Designing a nanobody against a Priestia DUF1878 protein

The target is a DUF1878 domain-containing protein from Priestia, or possibly one domain of it: MDEQLLKRLDLIEYRQELLFRNDNFSRFIFQNNITRQQEEEIKELLESLAERLENNVLISKNSYETKFYEICPQSKYLYHDAENIIKSLCEDGQYIEVFIALYGGDSLKHKDYIDKLIKNNAVI

The starting nanobody, numbered sequentially along its chain: QVQLVESGGGLAQAGGSLRLSCAASGRGASKYNMAWFRQPPGKEREFVAAGFFRVGETYYADSVKGRFTISRDNAKNTVYLQMNSLKPEDTAVYYCAAMRPGASFPPEQYAYWGQGTQVTVSS

Predicted structure:
Amino acid sequence: MDEQLLKRLDLIEYRQELLFRNDNFSRFIFQNNITRQQEEEIKELLESLAERLENNVLISKNSYETKFYEICPQSKYLYHDAENIIKSLCEDGQYIEVFIALYGGDSLKHKDYIDKLIKNNAVI
Amino acid sequence: QVQLVESGGGLAQAGGSLRLSCAASGRGASKYNMAWFRQPPGKEREFVAAGFFRVGETYYADSVKGRFTISRDNAKNTVYLQMNSLKPEDTAVYYCAAMRPGASFPPEQYAYWGQGTQVTVSS
């Protein structure tokens, strides 16, 4: 059995799933060639950060980004992928508090972006 | 479950001030982030202010920036909206809302809502 062929078939099947889901996060995953395993690890990382916040444990941008680029080395040098993947989830209303904790105090640009997120997701 | 009770509404003159209170009670109420919304007469509910107090950040609608301040008294599980320099267009029913902690805002962006308190600003 050709192990590389099986891995390619799984990747193709996964990319079809992403196209079907068609949310902002899945489009980011698709565009950046993130694998199923990398997505799972990213989600586990984000859930752990959310859990730390719920328990009043500080989280940091540098720690998050280091772990993200360990999971996704293909993203390390371009396009601020660690920040952008959280934004893709935030635009669907997920992980907003995590984003604020990691990026919210850094610049006026981030503050303006967060203002728009809150307004867009404030509808019942 | 979490229950929210707004108070402090009433009649104010233009240029005046009011302070709204939102008392939160129930299991886990202290873990929620809090926001204020308002519904002007004949309009849809609109965002006013949000407090992400665990991370020390607050956010305001452009129409109220510099005039309104959201704050929290952790000992009382109470969130306040200090409303200064009131204008007739601030006339609305004001609601507080508890935002679920963690990752899952939509489709349950706000888990709990208060019943509202009327603010009327006359010229």
């Amino acid at each position: 059995m050709d192990e590389q062929l099986l891995k390619r078939l799984d990747l193709i099947e996964y990319r079809q799933e992403l196209l079907f889901r068609n949310d902002n996060f899945s489009r980011f995953i698709f565009q950046n060639n993130i694998t199923r395993q990398q997505e799972e690890e990213i989600k586990e990382l984000l859930e752990s950060l959310a859990e730390r916040l719920e328990n009043n444990v500080l989280i940091s941008k540098n720690s998050y980004e280091t772990k993200f680029y360990e999971i996704c080395p293909q993203s390390k040098y371009l396009y601020h992928d660690a920040e952008n993947i959280i934004k893709s989830l935030c635009e669907d209303g997920q992980y907003i508090e995590v984003f604020i904790a990691l990026y919210g105090g850094d610049s006026l640009k981030h503050k303006d972006y967060i203002d728009k997120l809150i307004k867009n997701n404030a509808v019942i | 479950q979490v229950q929210l009770v707004e108070s402090g509404g009433g009649l104010a003159q233009a240029g005046g001030s009011l302070r709204l209170s939102c008392a939160a009670s129930g299991r886990g109420a202290s873990k929620y982030n809090m926001a204020w919304f308002r519904q002007p007469p004949g309009k849809e509910r609109e965002f006013v202010a949000a407090g992400f107090f665990r991370v020390g950040e607050t956010y305001y609608a452009d129409s109220v920036k510099g005039r309104f301040t959201i704050s929290r008294d952790n000992a009382k599980n109470t969130v306040y909206l200090q409303m200064n320099s009131l204008k007739p267009e601030d006339t609305a029913v004001y609601y507080c809302a508890a935002m679920r902690p963690g990752a899952s805002f939509p489709p349950e962006q706000y888990a709990y809502w208060g019943q509202g308190t009327q603010v009327t600003v006359s010229s």

Every structure here is modeled, and every verdict on binding is computed rather than measured.

Binder Pro106, in CDR3, rests against target Gly93. Judge the P106L variant: does predicted binding drop? No, it climbs, and this variant becomes the incumbent. The leucine makes no lasting contact, but binder Lys31, Phe37 and Phe52 now reach target Glu54, Ile124 and Ile96, respectively. Removing the rigid proline may let the nanobody settle more closely.

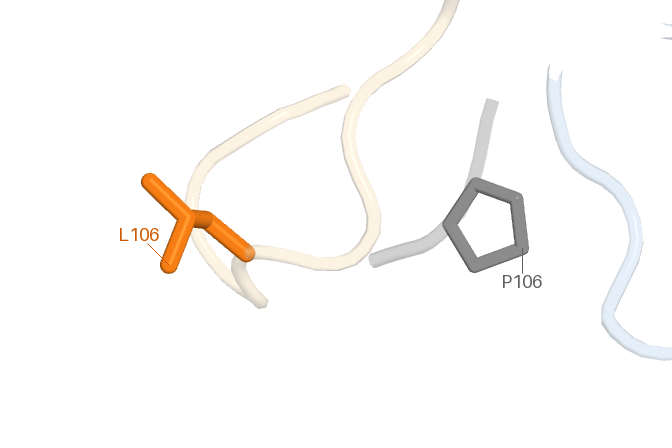
P106L, with the old side chain in gray, the new one in orange and no target residue (blue in these views) near enough to draw. Dashes in these pictures mark polar contacts in a single prediction; the text counts only contacts that most of the models share.

In CDR2, binder Val55 touches target Ile100 and Ala101, while binder Tyr59 lies across target Ile100, Ile114, Asp115 and Ile118. Do V55T and Y59W together hurt or help predicted binding? They hurt badly, leaving no reliable binding mode. A hydroxyl may be unwelcome on this nonpolar surface, or tryptophan may be too bulky, but the pair cannot be separated.

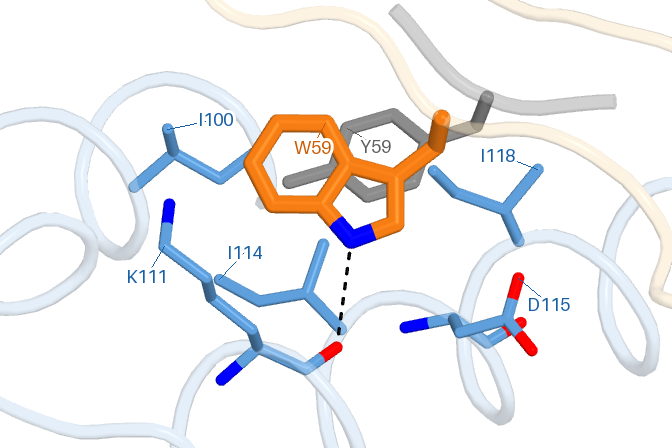
Y59W beside target Ile100, Ile114, Asp115 and Ile118.

Binder Asn33, in CDR1, hydrogen-bonds to target Glu97, and binder Tyr59 covers the isoleucine patch. True or false: with N33D and Y59L, the binder is expected to bind less well than the incumbent. True, far less well, and the model cannot place it with confidence. Aspartate would face a like charge and leucine would cover less surface, so either could be responsible.

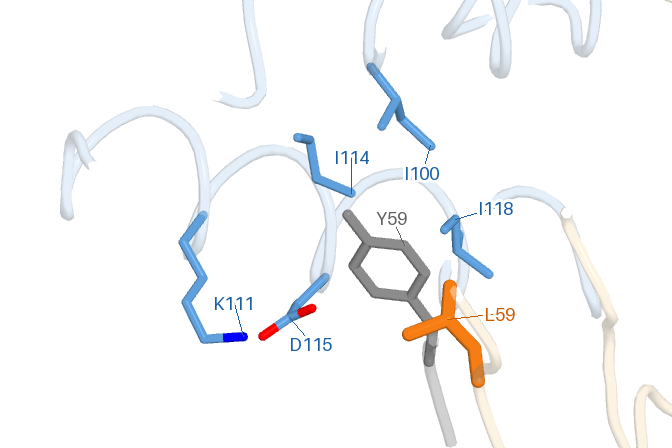
Y59L near target Ile100, Ile114 and Ile118.

Binder Pro101, in CDR3, leans on target Glu54 and Glu97. How would you describe the impact of P101A on predicted binding? Negligible, most likely, so the incumbent stays. Alanine keeps both contacts, and its backbone hydrogen-bonds to target Glu54, which also forms a salt bridge with binder Arg100. Those gains may be offset as binder Lys31 loses a hydrogen bond to target Asn55 and binder Phe52 leaves target Ile96.

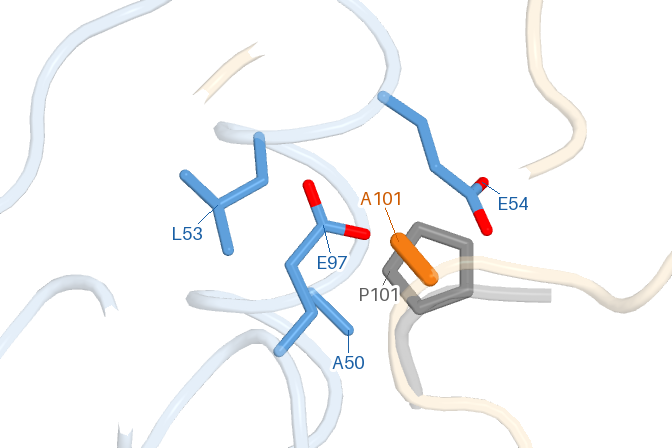
P101A with target Ala50, Leu53, Glu54 and Glu97.

Binder Tyr59 spans three target isoleucines and Asp115, whereas binder Phe105, in CDR3, has no persistent contact. Would Y59N with F105L give a stronger or weaker predicted binder? Weaker. The asparagine hydrogen-bonds to target Asp115 but keeps only Ile118 of the three isoleucines, and the leucine meets target Ile96 and Asn121. Binder Glu57 also approaches the like-charged target Asp115. Lost packing and repulsion may outweigh the gains, though neither replacement can be singled out.

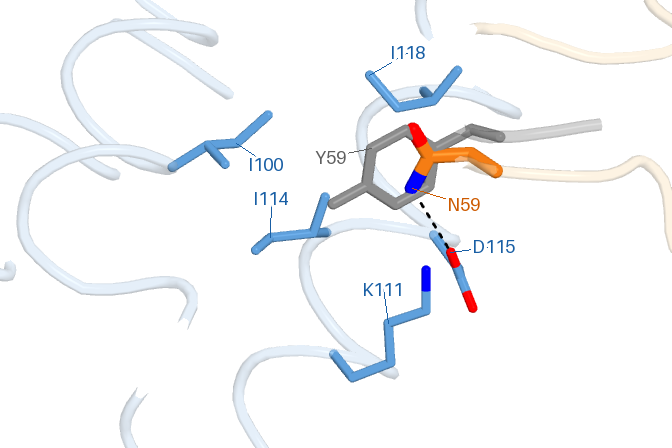
Y59N alongside target Ile100, Ile114, Asp115 and Ile118.

Consider Y59H, again replacing the binder tyrosine that covers the isoleucine patch. Does modeled binding drop? Yes, steeply, with no dependable placement on the target. Histidine's smaller, more polar ring probably cannot cover the same nonpolar surface.

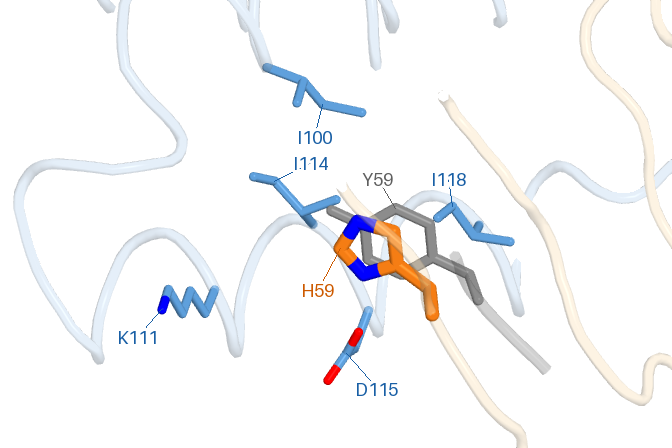
Y59H facing target Ile100, Ile114, Asp115 and Ile118.

N33S replaces the binder asparagine that hydrogen-bonds to target Glu97. Does it hurt or help predicted binding? It hurts greatly, and no convincing complex emerges. Serine can donate a hydrogen bond but is probably too short to make this one. Asparagine seems to offer the needed reach without aspartate's negative charge.

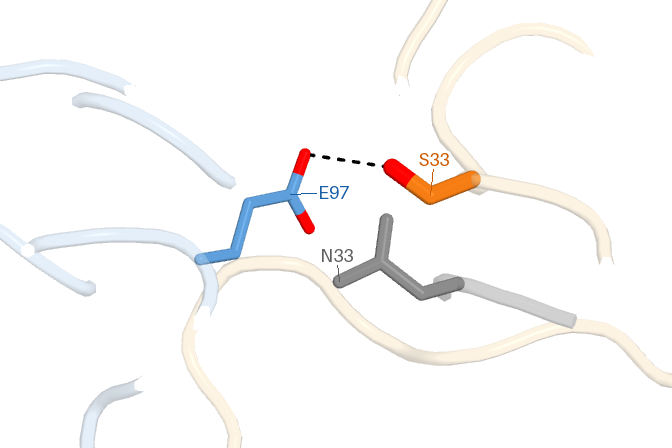
N33S opposite target Glu97.

Y59L alone puts leucine where binder Tyr59 meets the target's isoleucines and Asp115. True or false: predicted binding falls below the incumbent's. True, far below, and the binder's position becomes uncertain. This replacement could therefore account for the earlier loss even without N33D. Hydrophobicity alone seems insufficient here, and tyrosine's length and flat shape probably matter.

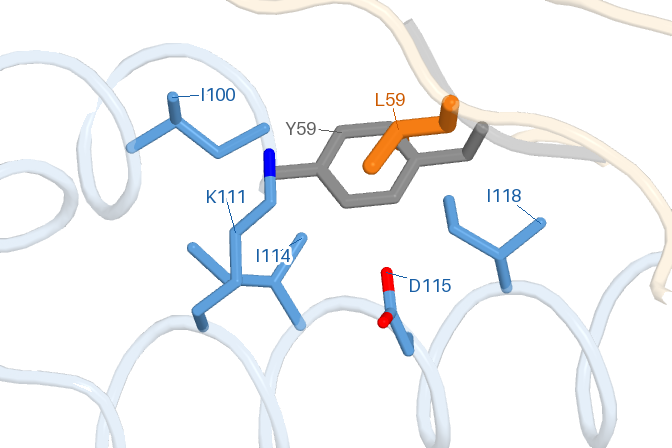
Y59L among target Ile100, Lys111, Ile114, Asp115 and Ile118.

Binder Phe105 holds no consistent contact in the incumbent. What impact would you expect F105T to have on binding? Negative, most likely. The threonine's backbone hydrogen-bonds to that of target Gly93, and binder Lys31 gains a salt bridge to target Glu54. However, Lys31 loses its bond to target Asn55, and binder Pro101 leaves target Glu97. The phenylalanine may help shape CDR3 even when it is not gripping the target.

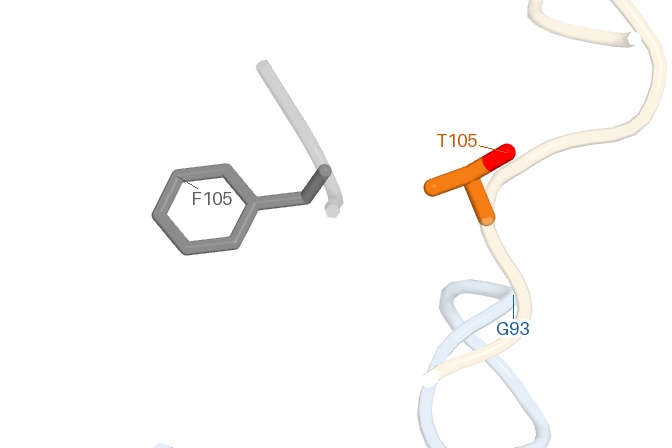
F105T next to target Gly93.

Binder Val55 sits against helical Ile100 and Ala101 of the target. If V55I were made, would you expect a stronger or weaker binder? Weaker, by prediction. Isoleucine keeps both partners, but the nanobody shifts. It gains contacts with target Lys111, Ile118 and Ala122, while binder Lys31 loses target Glu54 and Asn55 and binder Phe37 loses target Ile124. The extra carbon probably crowds a spot that valine already fills.

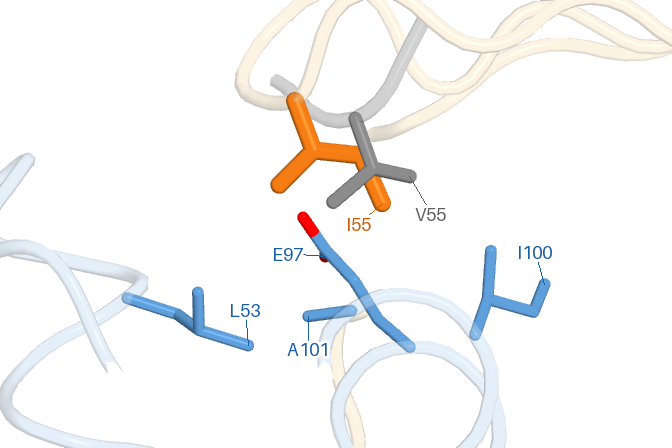
V55I with target Leu53, Glu97, Ile100 and Ala101.

Judge F105R, which puts a positive charge in place of binder Phe105, a residue without a stable target partner: does predicted binding drop? Yes, sharply. The arginine only grazes target Glu47 and Gln94, and the nanobody moves. Despite new contacts with target Lys111 and Glu97, the same Lys31 and Phe37 contacts disappear from the binder. As with threonine, a polar side chain seems a poor substitute for the ring in supporting the loop.

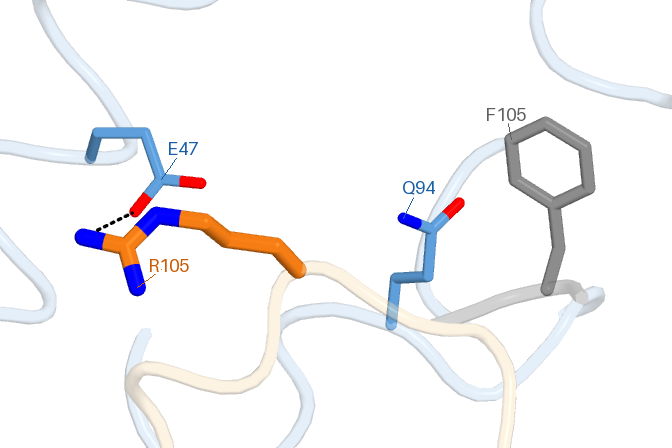
F105R near target Glu47 and Gln94.

In CDR3, binder Pro101 touches target Glu54 and Glu97, and binder Ser104 just brushes target Gln94. Do P101T and S104D together hurt or help computed binding? They hurt severely, yielding no trustworthy arrangement. Branched threonine may crowd a spot that tolerates alanine, or aspartate may be repelled by this acidic face. Either could be the cause.

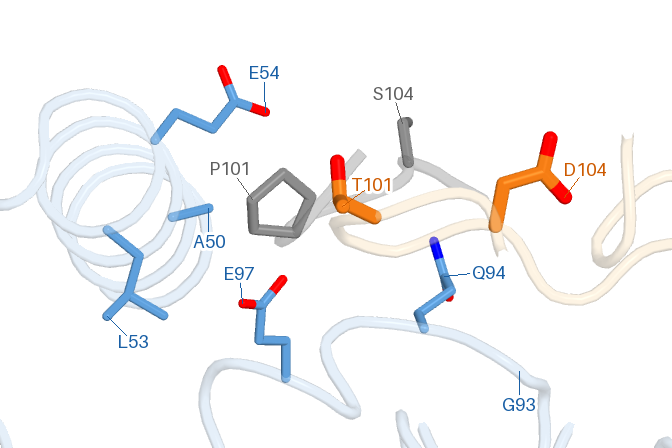
P101T and S104D with target Glu54, Gly93, Gln94 and Glu97.

Binder Pro101 contacts target Glu54 and Glu97, while binder Ala103 lightly touches target Gln94 and Tyr95. True or false: with P101A and A103G, predicted binding is weaker than the incumbent's. False; it is stronger, and both replacements enter the new incumbent. Binder Ala101 packs against target Ala50 and Glu54, and the backbone hydrogen bond and Arg100 salt bridge to Glu54 return. Binder Arg54 and Val55 gain packing on target Glu54 and Glu97, respectively, while binder Gly103 only skims the target. Since P101A alone made little difference, glycine appears to tip the balance, at least in this pairing, perhaps by letting the loop bend more easily.

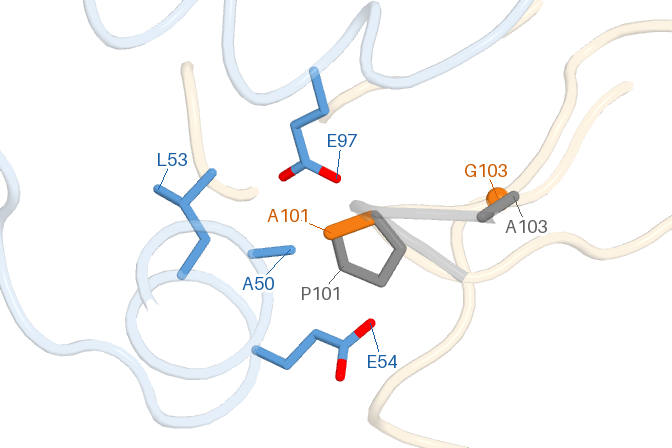
P101A and A103G with target Ala50, Leu53, Glu54 and Glu97.

Binder Leu106 now lies against target Asn121. How would you describe the predicted impact of L106R? Positive, most likely, making this the incumbent. The arginine forms a salt bridge with target Asp92 and hydrogen-bonds to target Asn121 and the backbone of Glu91 and Asp92. Binder Ala101 also gains target Leu53 and Glu97. A long, positive hydrogen-bond donor probably suits this acidic helix end better than leucine does.

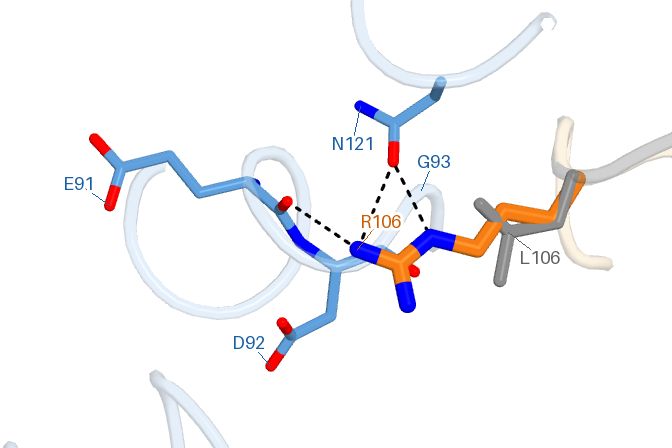
L106R beside target Glu91, Asp92, Gly93 and Asn121.

Binder Glu57, in CDR2, touches target Ile100. Binder Phe105 now nestles against target Ile96, Ile118 and Ala122, with a backbone hydrogen bond to target Gly93. Would E57S with F105M make a stronger or weaker predicted binder? Much weaker, with no credible docking, so the incumbent stands. Serine may fall short of Ile100, or flexible methionine may fill the ring's space poorly. Their effects cannot be told apart.

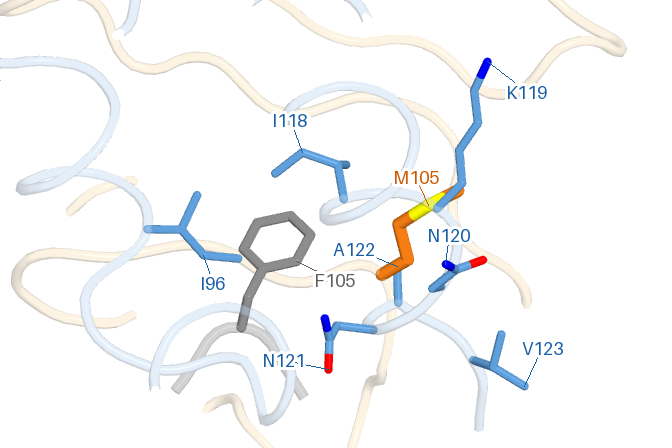
F105M among target Ile96, Ile118, Asn121 and Ala122.

The best design overall carries P101A, A103G and P106R, the last reached by way of leucine. It has a confidently modeled interface and is predicted to bind far better than the starting nanobody.

Its sequence: QVQLVESGGGLAQAGGSLRLSCAASGRGASKYNMAWFRQPPGKEREFVAAGFFRVGETYYADSVKGRFTISRDNAKNTVYLQMNSLKPEDTAVYYCAAMRAGGSFRPEQYAYWGQGTQVTVSS

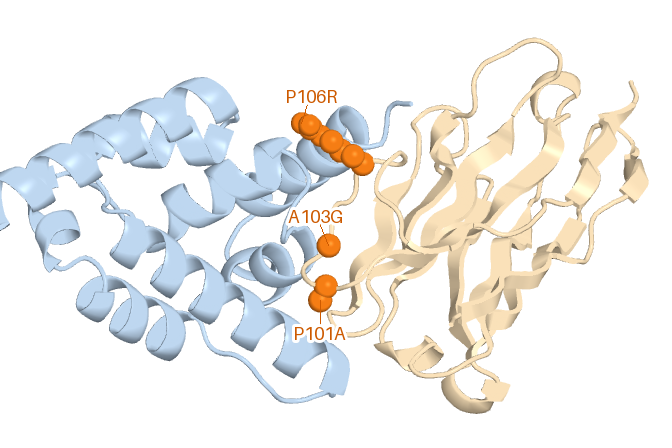
The final complex, with the target in pale blue, the binder in pale orange and side chains that differ from the start as orange spheres.

The predictions favor closely fitted cover for the target's nonpolar surface: binder Tyr59 across Ile100, Ile114 and Ile118, compact Val55 against Ile100 and Ala101, and aromatic Phe105 against Ile96, Ile118 and Ala122. Binder Phe37, Phe47 and Phe52 add further packing, though they were never varied.

At the target's acidic residues, the predictions favor hydrogen-bond donors and positive charges with enough reach: binder Asn33 and Arg54 for Glu97, Arg100 for Glu54, and Arg106 for Asp92. Within CDR3, they favor small Ala101 paired with flexible Gly103. They argue against replacing binder Tyr59, shortening Asn33, enlarging Val55 or making position 105 polar. Added negative charge near the acidic face also looks risky, although it was tried only alongside other replacements.